Biochemist: A lone tyrosine stands among lysines and arginines on one helix of our target, a helix-turn-helix domain-containing protein from an unclassified Novosphingobium. The binder is a nanobody, numbered sequentially along its chain.

Target: MKNPMINSQLLAEQPDCASDFSKPLTLRISDVQRMTGLGRTKIYKLITNGELSIIKIGRATLIPLSSLEALLVRGQQHRS

Starting binder: QVQLVESGGGLVQAGDSLRLSCAASGRTYIIDDMGWFRQAPGKERERVASIDIDDGETDYADSVKGRFTISRDNAKRTLYLQMNTLKPEDTAVYYCAAWDGFGNDYWGQGTQVTVSS

The predicted pose of the binder on its target:
């Protein structure tokens, strides 16, 4: 139970970060396409360039959510 | 909704060239990207190359860079893979693939390429 304390404490503590015990998530490449609007070749190029990490499990190619989030943060910092 | 048919595979000797074709039919206007994959006996399927249909941007696996070229003929809706300087390790079933903007994928039945030493 995340009882971050209650109402006013939630405002003070940024409650969504408590340990991140909700889960580490991975995404299929198709999920990344739907979530970002990027085409498949662009995603492959990001993987090839090392800008997007992958995990291979059998036939599955999965992308850690943290890797996608980091990419998006970098993209925001480079917007013109 | 999209059908892909590969052709052009065959038996060749190391050092030879071969061009694969993939004919796309059906609702091809929904396709954003196309590409080639291959699967050798006893190995997992691996990406070979892909191309963005709109801007022509390409990406290649390291093992084929400089030897293989992906291209397409917009008028015929045909994808090509030009394979030069073939090696025995290029022996595989080659699959054409296409993707729409919703994350759906479409695959052909594959064409065998065998490179003898």
């Amino acid at each position: 139970m995340k009882n971050p304390m209650i109402n006013s404490q939630l405002l003070a503590e940024q409650p969504d970060c408590a340990s991140d015990f909700s889960k580490p998530l991975t995404l299929r490449i198709s999920d990344v396409q739907r979530m970002t609007g990027l085409g498949r070749t662009k995603i492959y190029k990001l993987i090839t360039n090392g800008e997007l990490s992958i995990i291979k499990i059998g036939r599955a190619t999965l992308i850690p959510l943290s890797s996608l989030e980091a990419l998006l943060v970098r993209g925001q910092q480079h917007r013109s | 909704q999209v059908q892909l048919v590969e052709s052009g595979g065959g038996l060749v000797q190391a050092g030879d060239s071969l061009r694969l074709s993939c004919a796309a039919s059906g609702r091809t206007y929904i396709i954003d990207d196309m590409g080639w994959f291959r699967q050798a006996p006893g190995k997992e399927r691996e990406r070979v190359a892909s191309i963005d249909i709109d801007d022509g941007e390409t990406d290649y696996a390291d093992s084929v860079k400089g030897r293989f070229t992906i291209s397409r003929d917009n008028a015929k809706r045909t994808l090509y893979l030009q394979m030069n300087t073939l090696k025995p390790e290029d022996t595989a079933v080659y699959y054409c693939a296409a993707w729409d903007g919703f994350g759906n994928d479409y695959w052909g039945q594959g064409t065998q390429v065998t490179v003898s030493s």

How do they meet?

Structural biologist: Every structure and outcome here comes from computation, with nothing measured. That tyrosine, target Y44, lies against binder R47, S50, D59 and W99. Nearby, binder D33 hydrogen-bonds to the target's T41 side chain and the backbone of R40 and T41.

Biochemist: The first mutant has W99F, G103F and N104P, all in CDR3. Does it bind better or worse than the start?

Structural biologist: Far worse, by prediction, so the start remains the running best. W99 rests on target R40 and Y44, while G103 and N104 make little or no steady contact. The mutant has no reliable pose. A smaller ring may cover less, or proline may distort the loop.

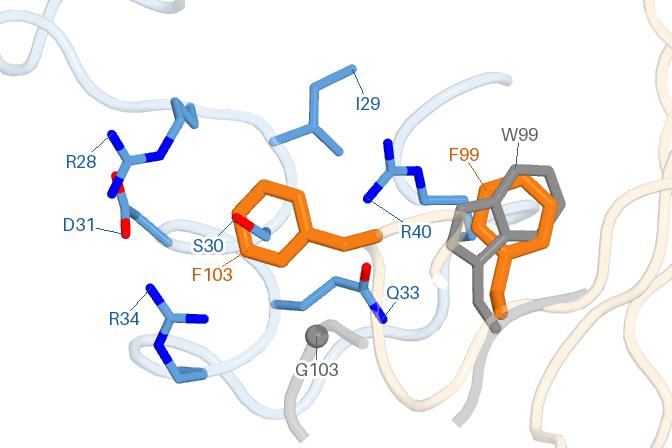
G103F and W99F overlaid on the earlier pose near target Q33, R34 and R40, with old side chains gray, new ones orange and target residues blue. These views use one predicted model apiece and draw its polar contacts as dashes; the discussion ignores those that don't recur across predictions.

Biochemist: True or false: S50P, W99R and F102Y would cost binding.

Structural biologist: True, the predicted loss is large, and no convincing complex forms. Proline removes the CDR2 hydroxyl that can bond to target T41, and arginine brings positive charge toward target R40. Either could hurt. F102 only grazes target R34.

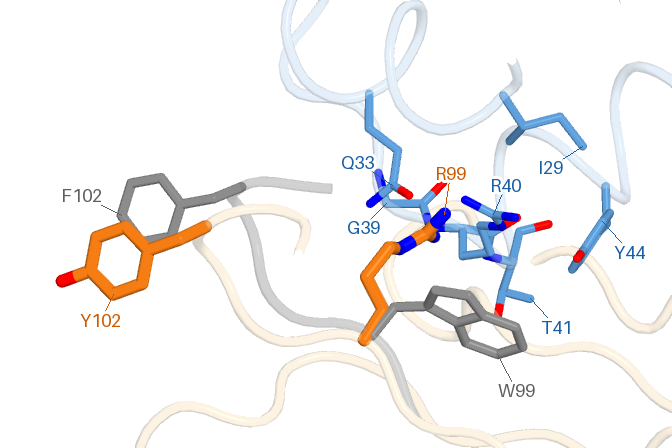
W99R and F102Y on the earlier pose, near target R40, T41 and Y44.

Biochemist: What would you expect from D33H with W99E?

Structural biologist: Probably much weaker binding, with no dependable pose. Glutamate might seem to suit target R40, but it sacrifices the aromatic surface. Meanwhile, histidine replaces a CDR1 carboxylate well suited to the exposed backbone NH groups at a helix's start.

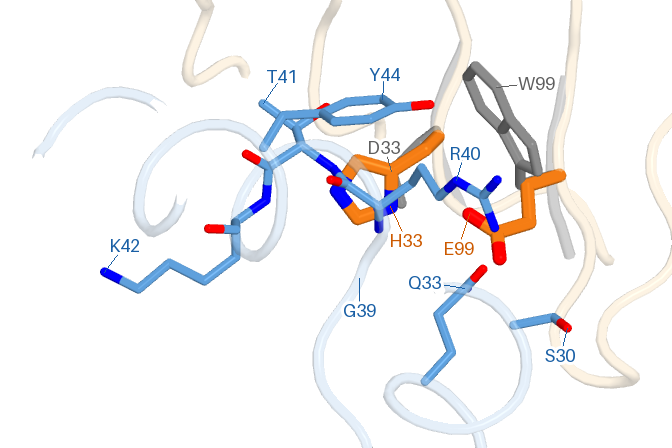
D33H and W99E on the earlier pose, near target R40, T41 and Y44.

Biochemist: After F102I and G103Y, does the binder attach better?

Structural biologist: No, about as before in the model, so the start stays. Y103 lies against target Q33 and R34 and bonds to the Q33 backbone. However, I102 makes no steady contact, and binder D100 loses its backbone bond to Q33. The changes may cancel.

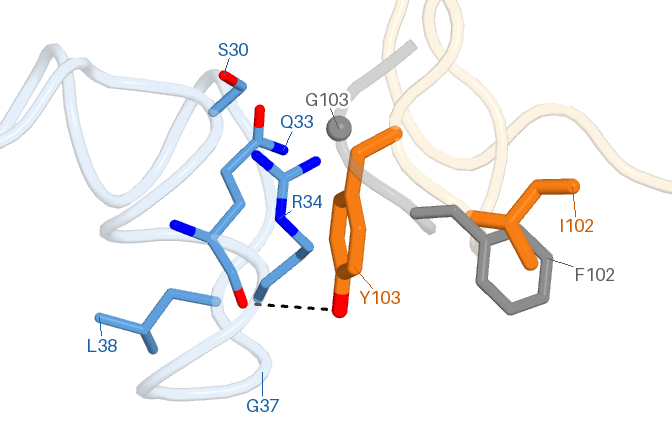
G103Y and F102I near target Q33 and R34.

Biochemist: Would you keep or drop S50T with G103F?

Structural biologist: Keep it; predicted binding improves, making this the running best. T50 retains serine's bond to target T41 and contact with Y44, adding a methyl that may snug the fit. F103 settles against target Q33 and R34, though D100's bond to Q33 goes. Either replacement could supply the gain.

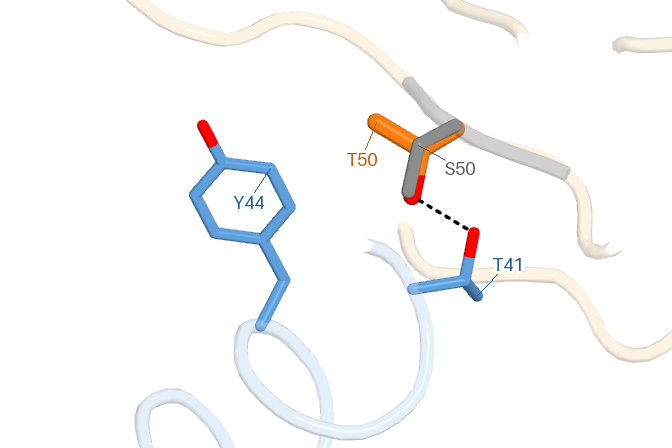
S50T beside target T41 and Y44.

Biochemist: Is D33N with F103R better or worse than that?

Structural biologist: Predicted binding drops sharply, and the placement becomes uncertain. Asparagine keeps aspartate's shape but loses the charge that should suit the helix start at target R40 and T41. Arginine puts a positive charge where phenylalanine touched target R34. Both are plausible liabilities.

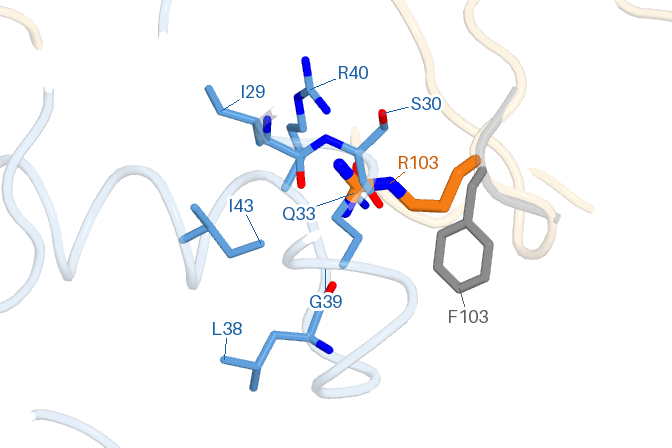
F103R on the earlier pose, near target S30, Q33 and R40.

Biochemist: True or false: D52E, T58A and D59N, in CDR2, would cost binding.

Structural biologist: True, a heavy computed loss, without a trustworthy pose. D52 forms a salt bridge with target K42, which a longer side chain might misalign. D59 touches target Y44 and K45 and bonds to T48. T58 bonds to K45 through its backbone, which alanine could also offer.

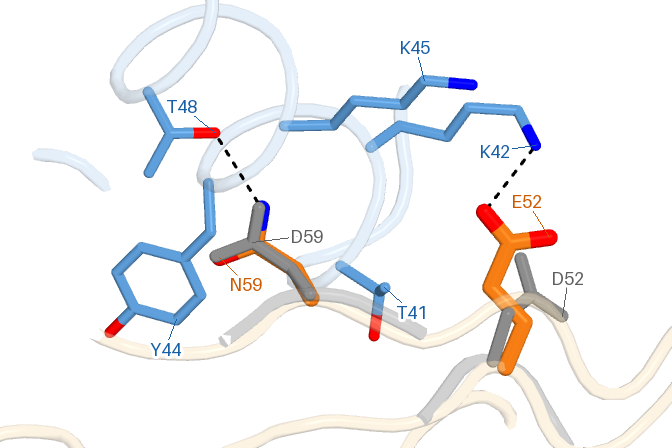
D59N and D52E near target K42, K45 and T48.

Biochemist: What should D32N, F102Q and F103G do?

Structural biologist: Probably strengthen binding; this becomes the running best. Q102 makes a backbone hydrogen bond to target R34, where phenylalanine had no steady contact. Restoring glycine gives up the ring's packing on Q33 and R34, but D100's bond to Q33 returns. Position 32 has no lasting contact either way. Perhaps the loop now presents its backbone better.

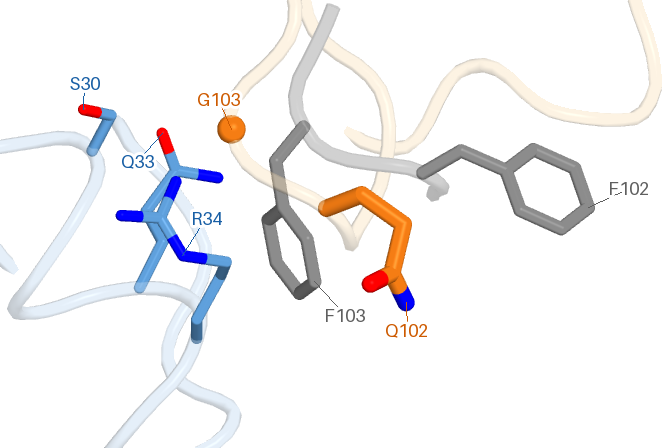
F103G and F102Q near target S30, Q33 and R34.

Biochemist: Does it attach better after D100Y and G101A?

Structural biologist: No, far less well in the prediction. Y100 merely brushes target Q33, losing the backbone bond, and A101 makes only glancing contacts. A new salt bridge from binder E44 to target R59 doesn't compensate. Losing an acid near this basic surface may matter.

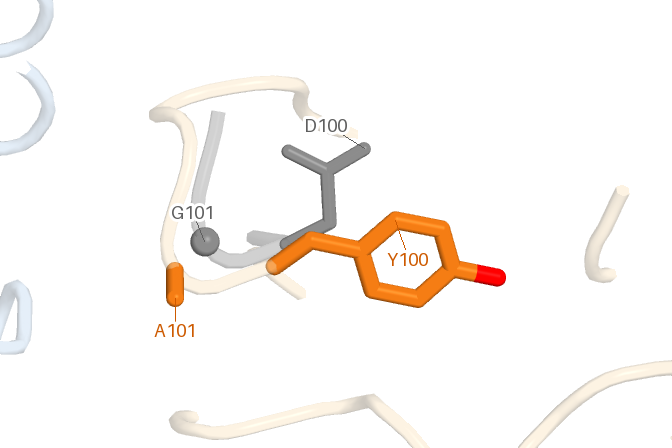
D100Y and G101A, with no target residue close enough to draw.

Biochemist: Keep or drop D33Y with T58Y?

Structural biologist: Drop it; modelled binding suffers badly, with no settled pose. Tyrosine is unlikely to reproduce D33's compact bonding to target R40 and T41. A ring at 58 might also disturb the backbone that meets target K45.

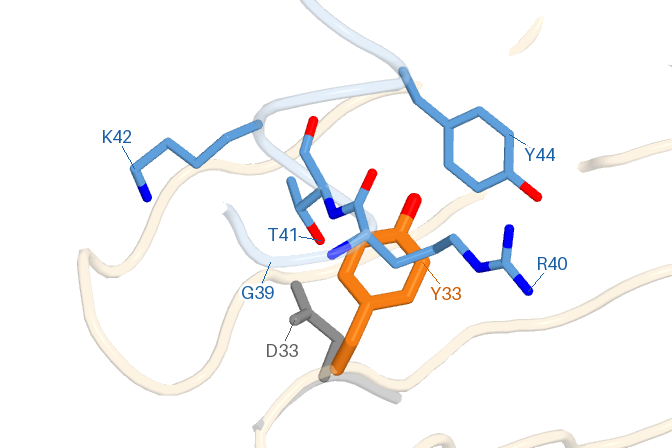
D33Y on the earlier pose, near target G39, R40 and T41.

Biochemist: Is D52V with E57A better or worse?

Structural biologist: Much worse, the model says, and it cannot place the binder with confidence. Both CDR2 acids form salt bridges with target K42, and E57 also lies along K45. Valine and alanine offer nothing to balance those charges.

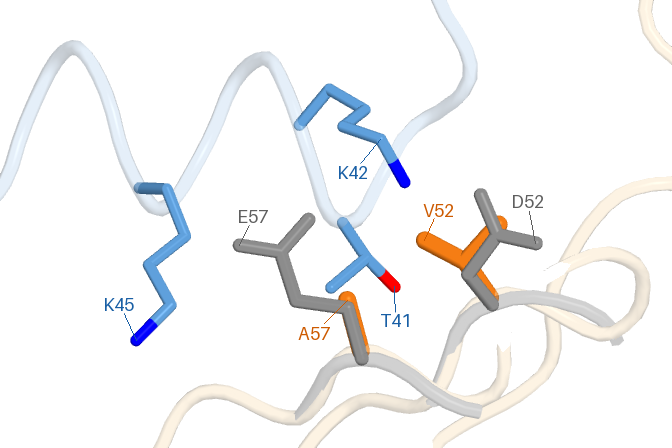
E57A and D52V on the earlier pose, near target K42 and K45.

Biochemist: True or false: D33W and D52L would cost binding.

Structural biologist: True, a great deal by prediction, and no clear pose emerges. Hydrophobic side chains replace both the acid bonded to target R40 and T41 and an acid paired with K42. The extra bulk could crowd the site too.

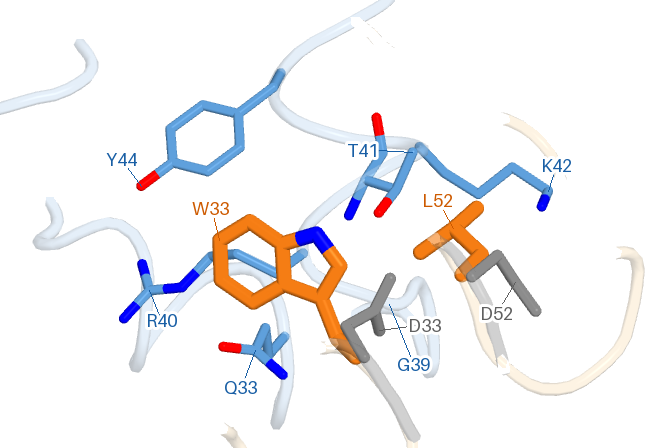
D33W and D52L on the earlier pose, near target R40, T41 and K42.

Biochemist: What do you expect from D52L with E57L?

Structural biologist: Probably far weaker binding. L52 keeps the backbone bond to target T41, and L57 lies against T41, K42 and K45. But both salt bridges to K42 vanish, along with binder D55's. D59 gains one to K45 while losing its bond to T48, and D100 releases Q33. Packing seems a poor substitute for charge pairing here.

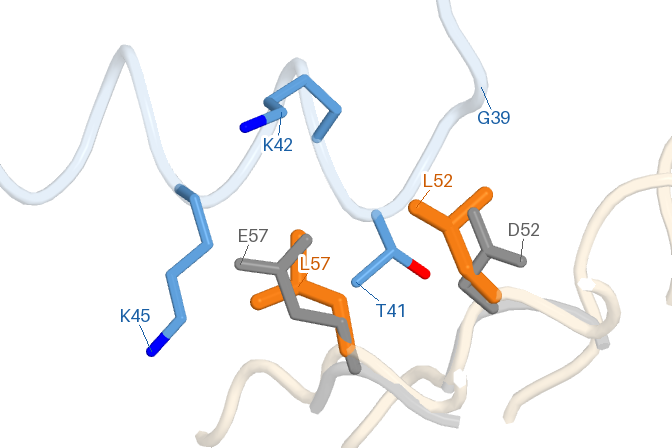
E57L and D52L near target T41, K42 and K45.

Biochemist: Does it attach better with T50Y and G101D?

Structural biologist: No, predicted attachment is far poorer, and the pose is unreliable. T50 fits against target T41 and Y44, where a large ring may lack room. G101 only skims Q33, though replacing glycine could restrict the loop.

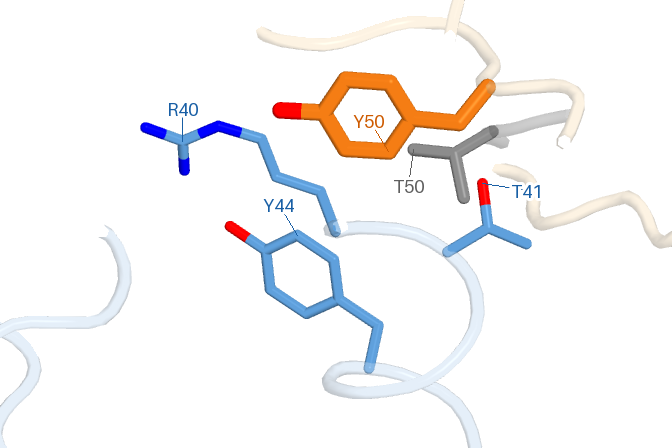
T50Y near target R40, T41 and Y44.

Biochemist: Keep or drop D52T with E57Q?

Structural biologist: Drop it; computed binding falls steeply. The binder shifts to a different pose, with T52 making no steady contact and Q57 bonding to target R28. Both stay polar, yet their salt bridges to K42 are gone, suggesting that charge helps position the binder.

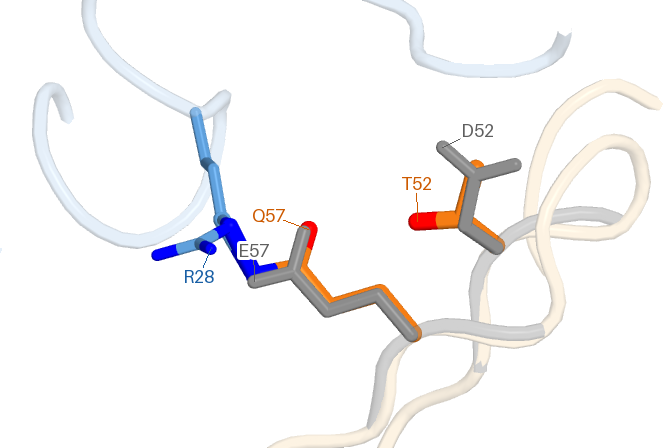
E57Q and D52T near target R28, with the old binder overlaid on the new pose.

Biochemist: Is D52T with D100N better or worse?

Structural biologist: Far worse in the model, with no credible pose. E57 remains, but D52's pairing with target K42 is impossible. D100 bonds to target Q33 through its backbone, so asparagine might act indirectly, through charge or loop shape.

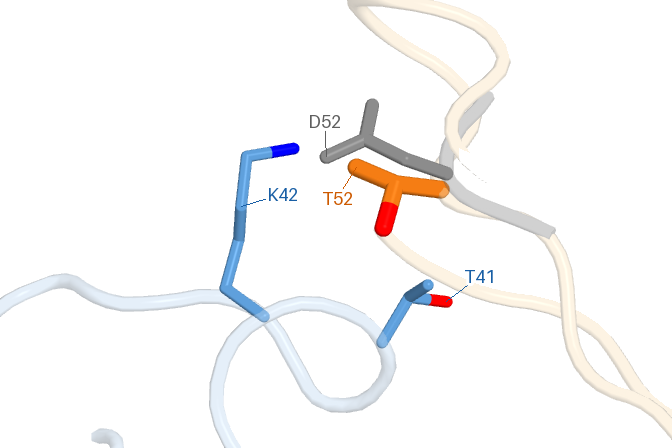
D52T on the earlier pose, near target T41 and K42.

Biochemist: True or false: D59L and G101L would cost binding.

Structural biologist: False; predicted binding improves, and this is now the running best. L59 gives up the bond to target T48 but still lies on Y44 and K45, whose ring and aliphatic stem should suit leucine. Binder E57 gains a salt bridge to K45, while I51 loses its backbone bond to T41. L101 lightly touches target Q33, R34 and the G37 to G39 turn. Neither leucine can be credited alone.

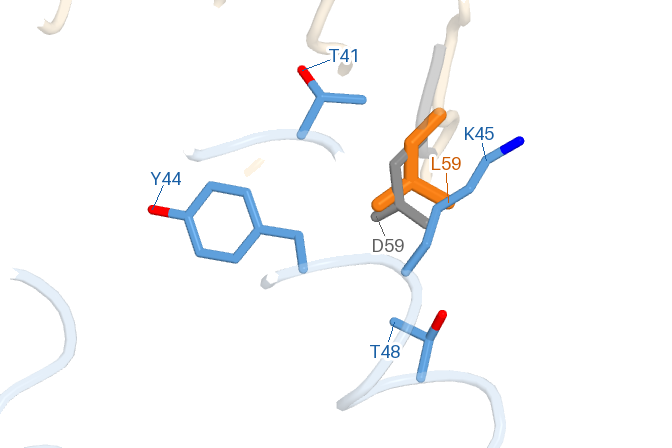
D59L near target Y44, K45 and T48.

Biochemist: What should I51M, E57V and G103L do?

Structural biologist: Probably weaken binding greatly; the pose is no longer dependable. Valine removes E57's salt bridges to target K42 and K45, a likely cost. I51 just grazes T41, and G103 skims Q33, R34 and R40, but larger residues there could also interfere.

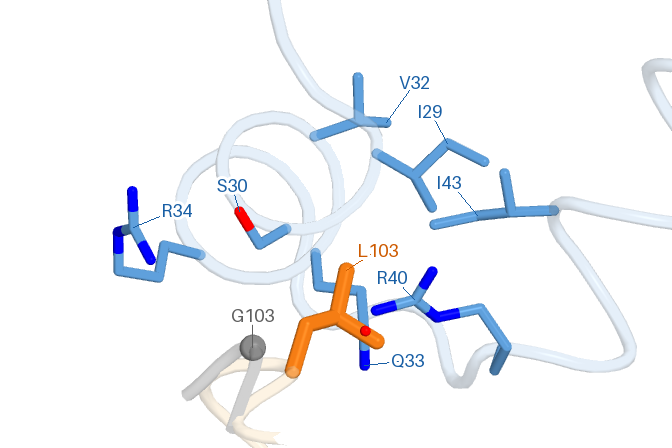
G103L on the earlier pose, near target Q33, R34 and R40.

Biochemist: After T50S, W99L and G103S, does it attach better?

Structural biologist: No, much less well by prediction, and without a firm pose. Serine at 50 bonded to target T41 in the starting design, and G103 makes only light contacts. I suspect the loss of W99's broad ring against target R40, though that replacement isn't isolated.

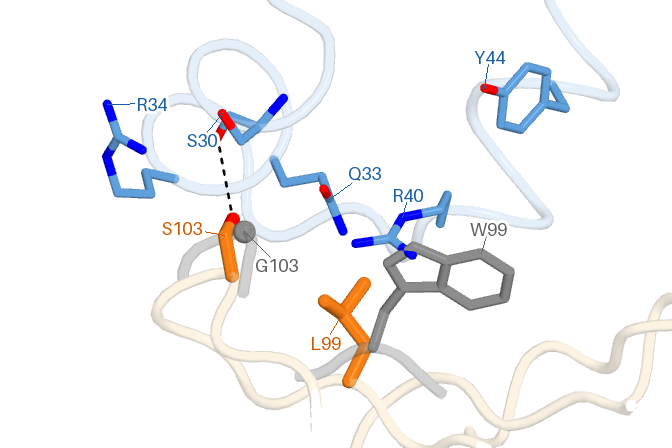
G103S and W99L near target Q33, R40 and Y44.

Biochemist: Which design comes out best overall?

Structural biologist: The one carrying D32N, S50T, D59L, G101L and F102Q. It is predicted to bind far better than the start, with moderate confidence in its interface.

Final binder: QVQLVESGGGLVQAGDSLRLSCAASGRTYIINDMGWFRQAPGKERERVATIDIDDGETLYADSVKGRFTISRDNAKRTLYLQMNTLKPEDTAVYYCAAWDLQGNDYWGQGTQVTVSS

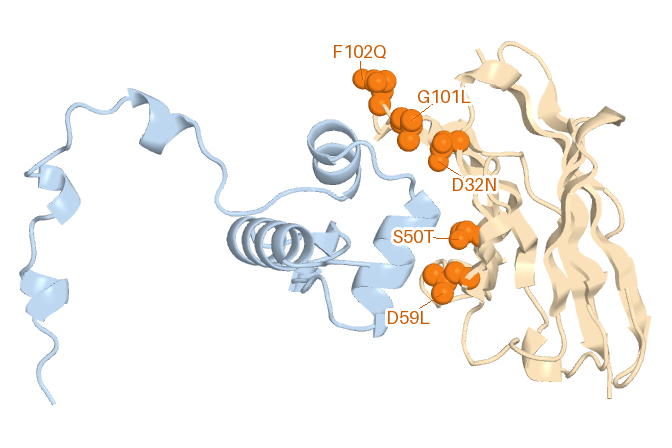
The final complex, with the target pale blue, the binder pale orange and side chains that differ from the start as orange spheres.

Biochemist: What does this target want from a binder?

Structural biologist: The predictions favor acids at its basic helix: binder D33 at target R40 and T41, D52 and D55 at K42, and E57 between K42 and K45. They favor a small hydroxyl side chain at 50 to meet T41, with binder F37, R47, T50 and L59 packed around target Y44, and tryptophan at 99 against R40. Backbone bonds from binder T58, D100 and Q102 reach target K45, Q33 and R34. Position 103 can accept an aromatic ring, though the best design has glycine.

Avoid replacing D33, D52, E57 or W99, or putting proline or a bulky ring at 50. Every mutant that did so fared far worse in the predictions, but each carried several replacements, so their individual importance remains an inference.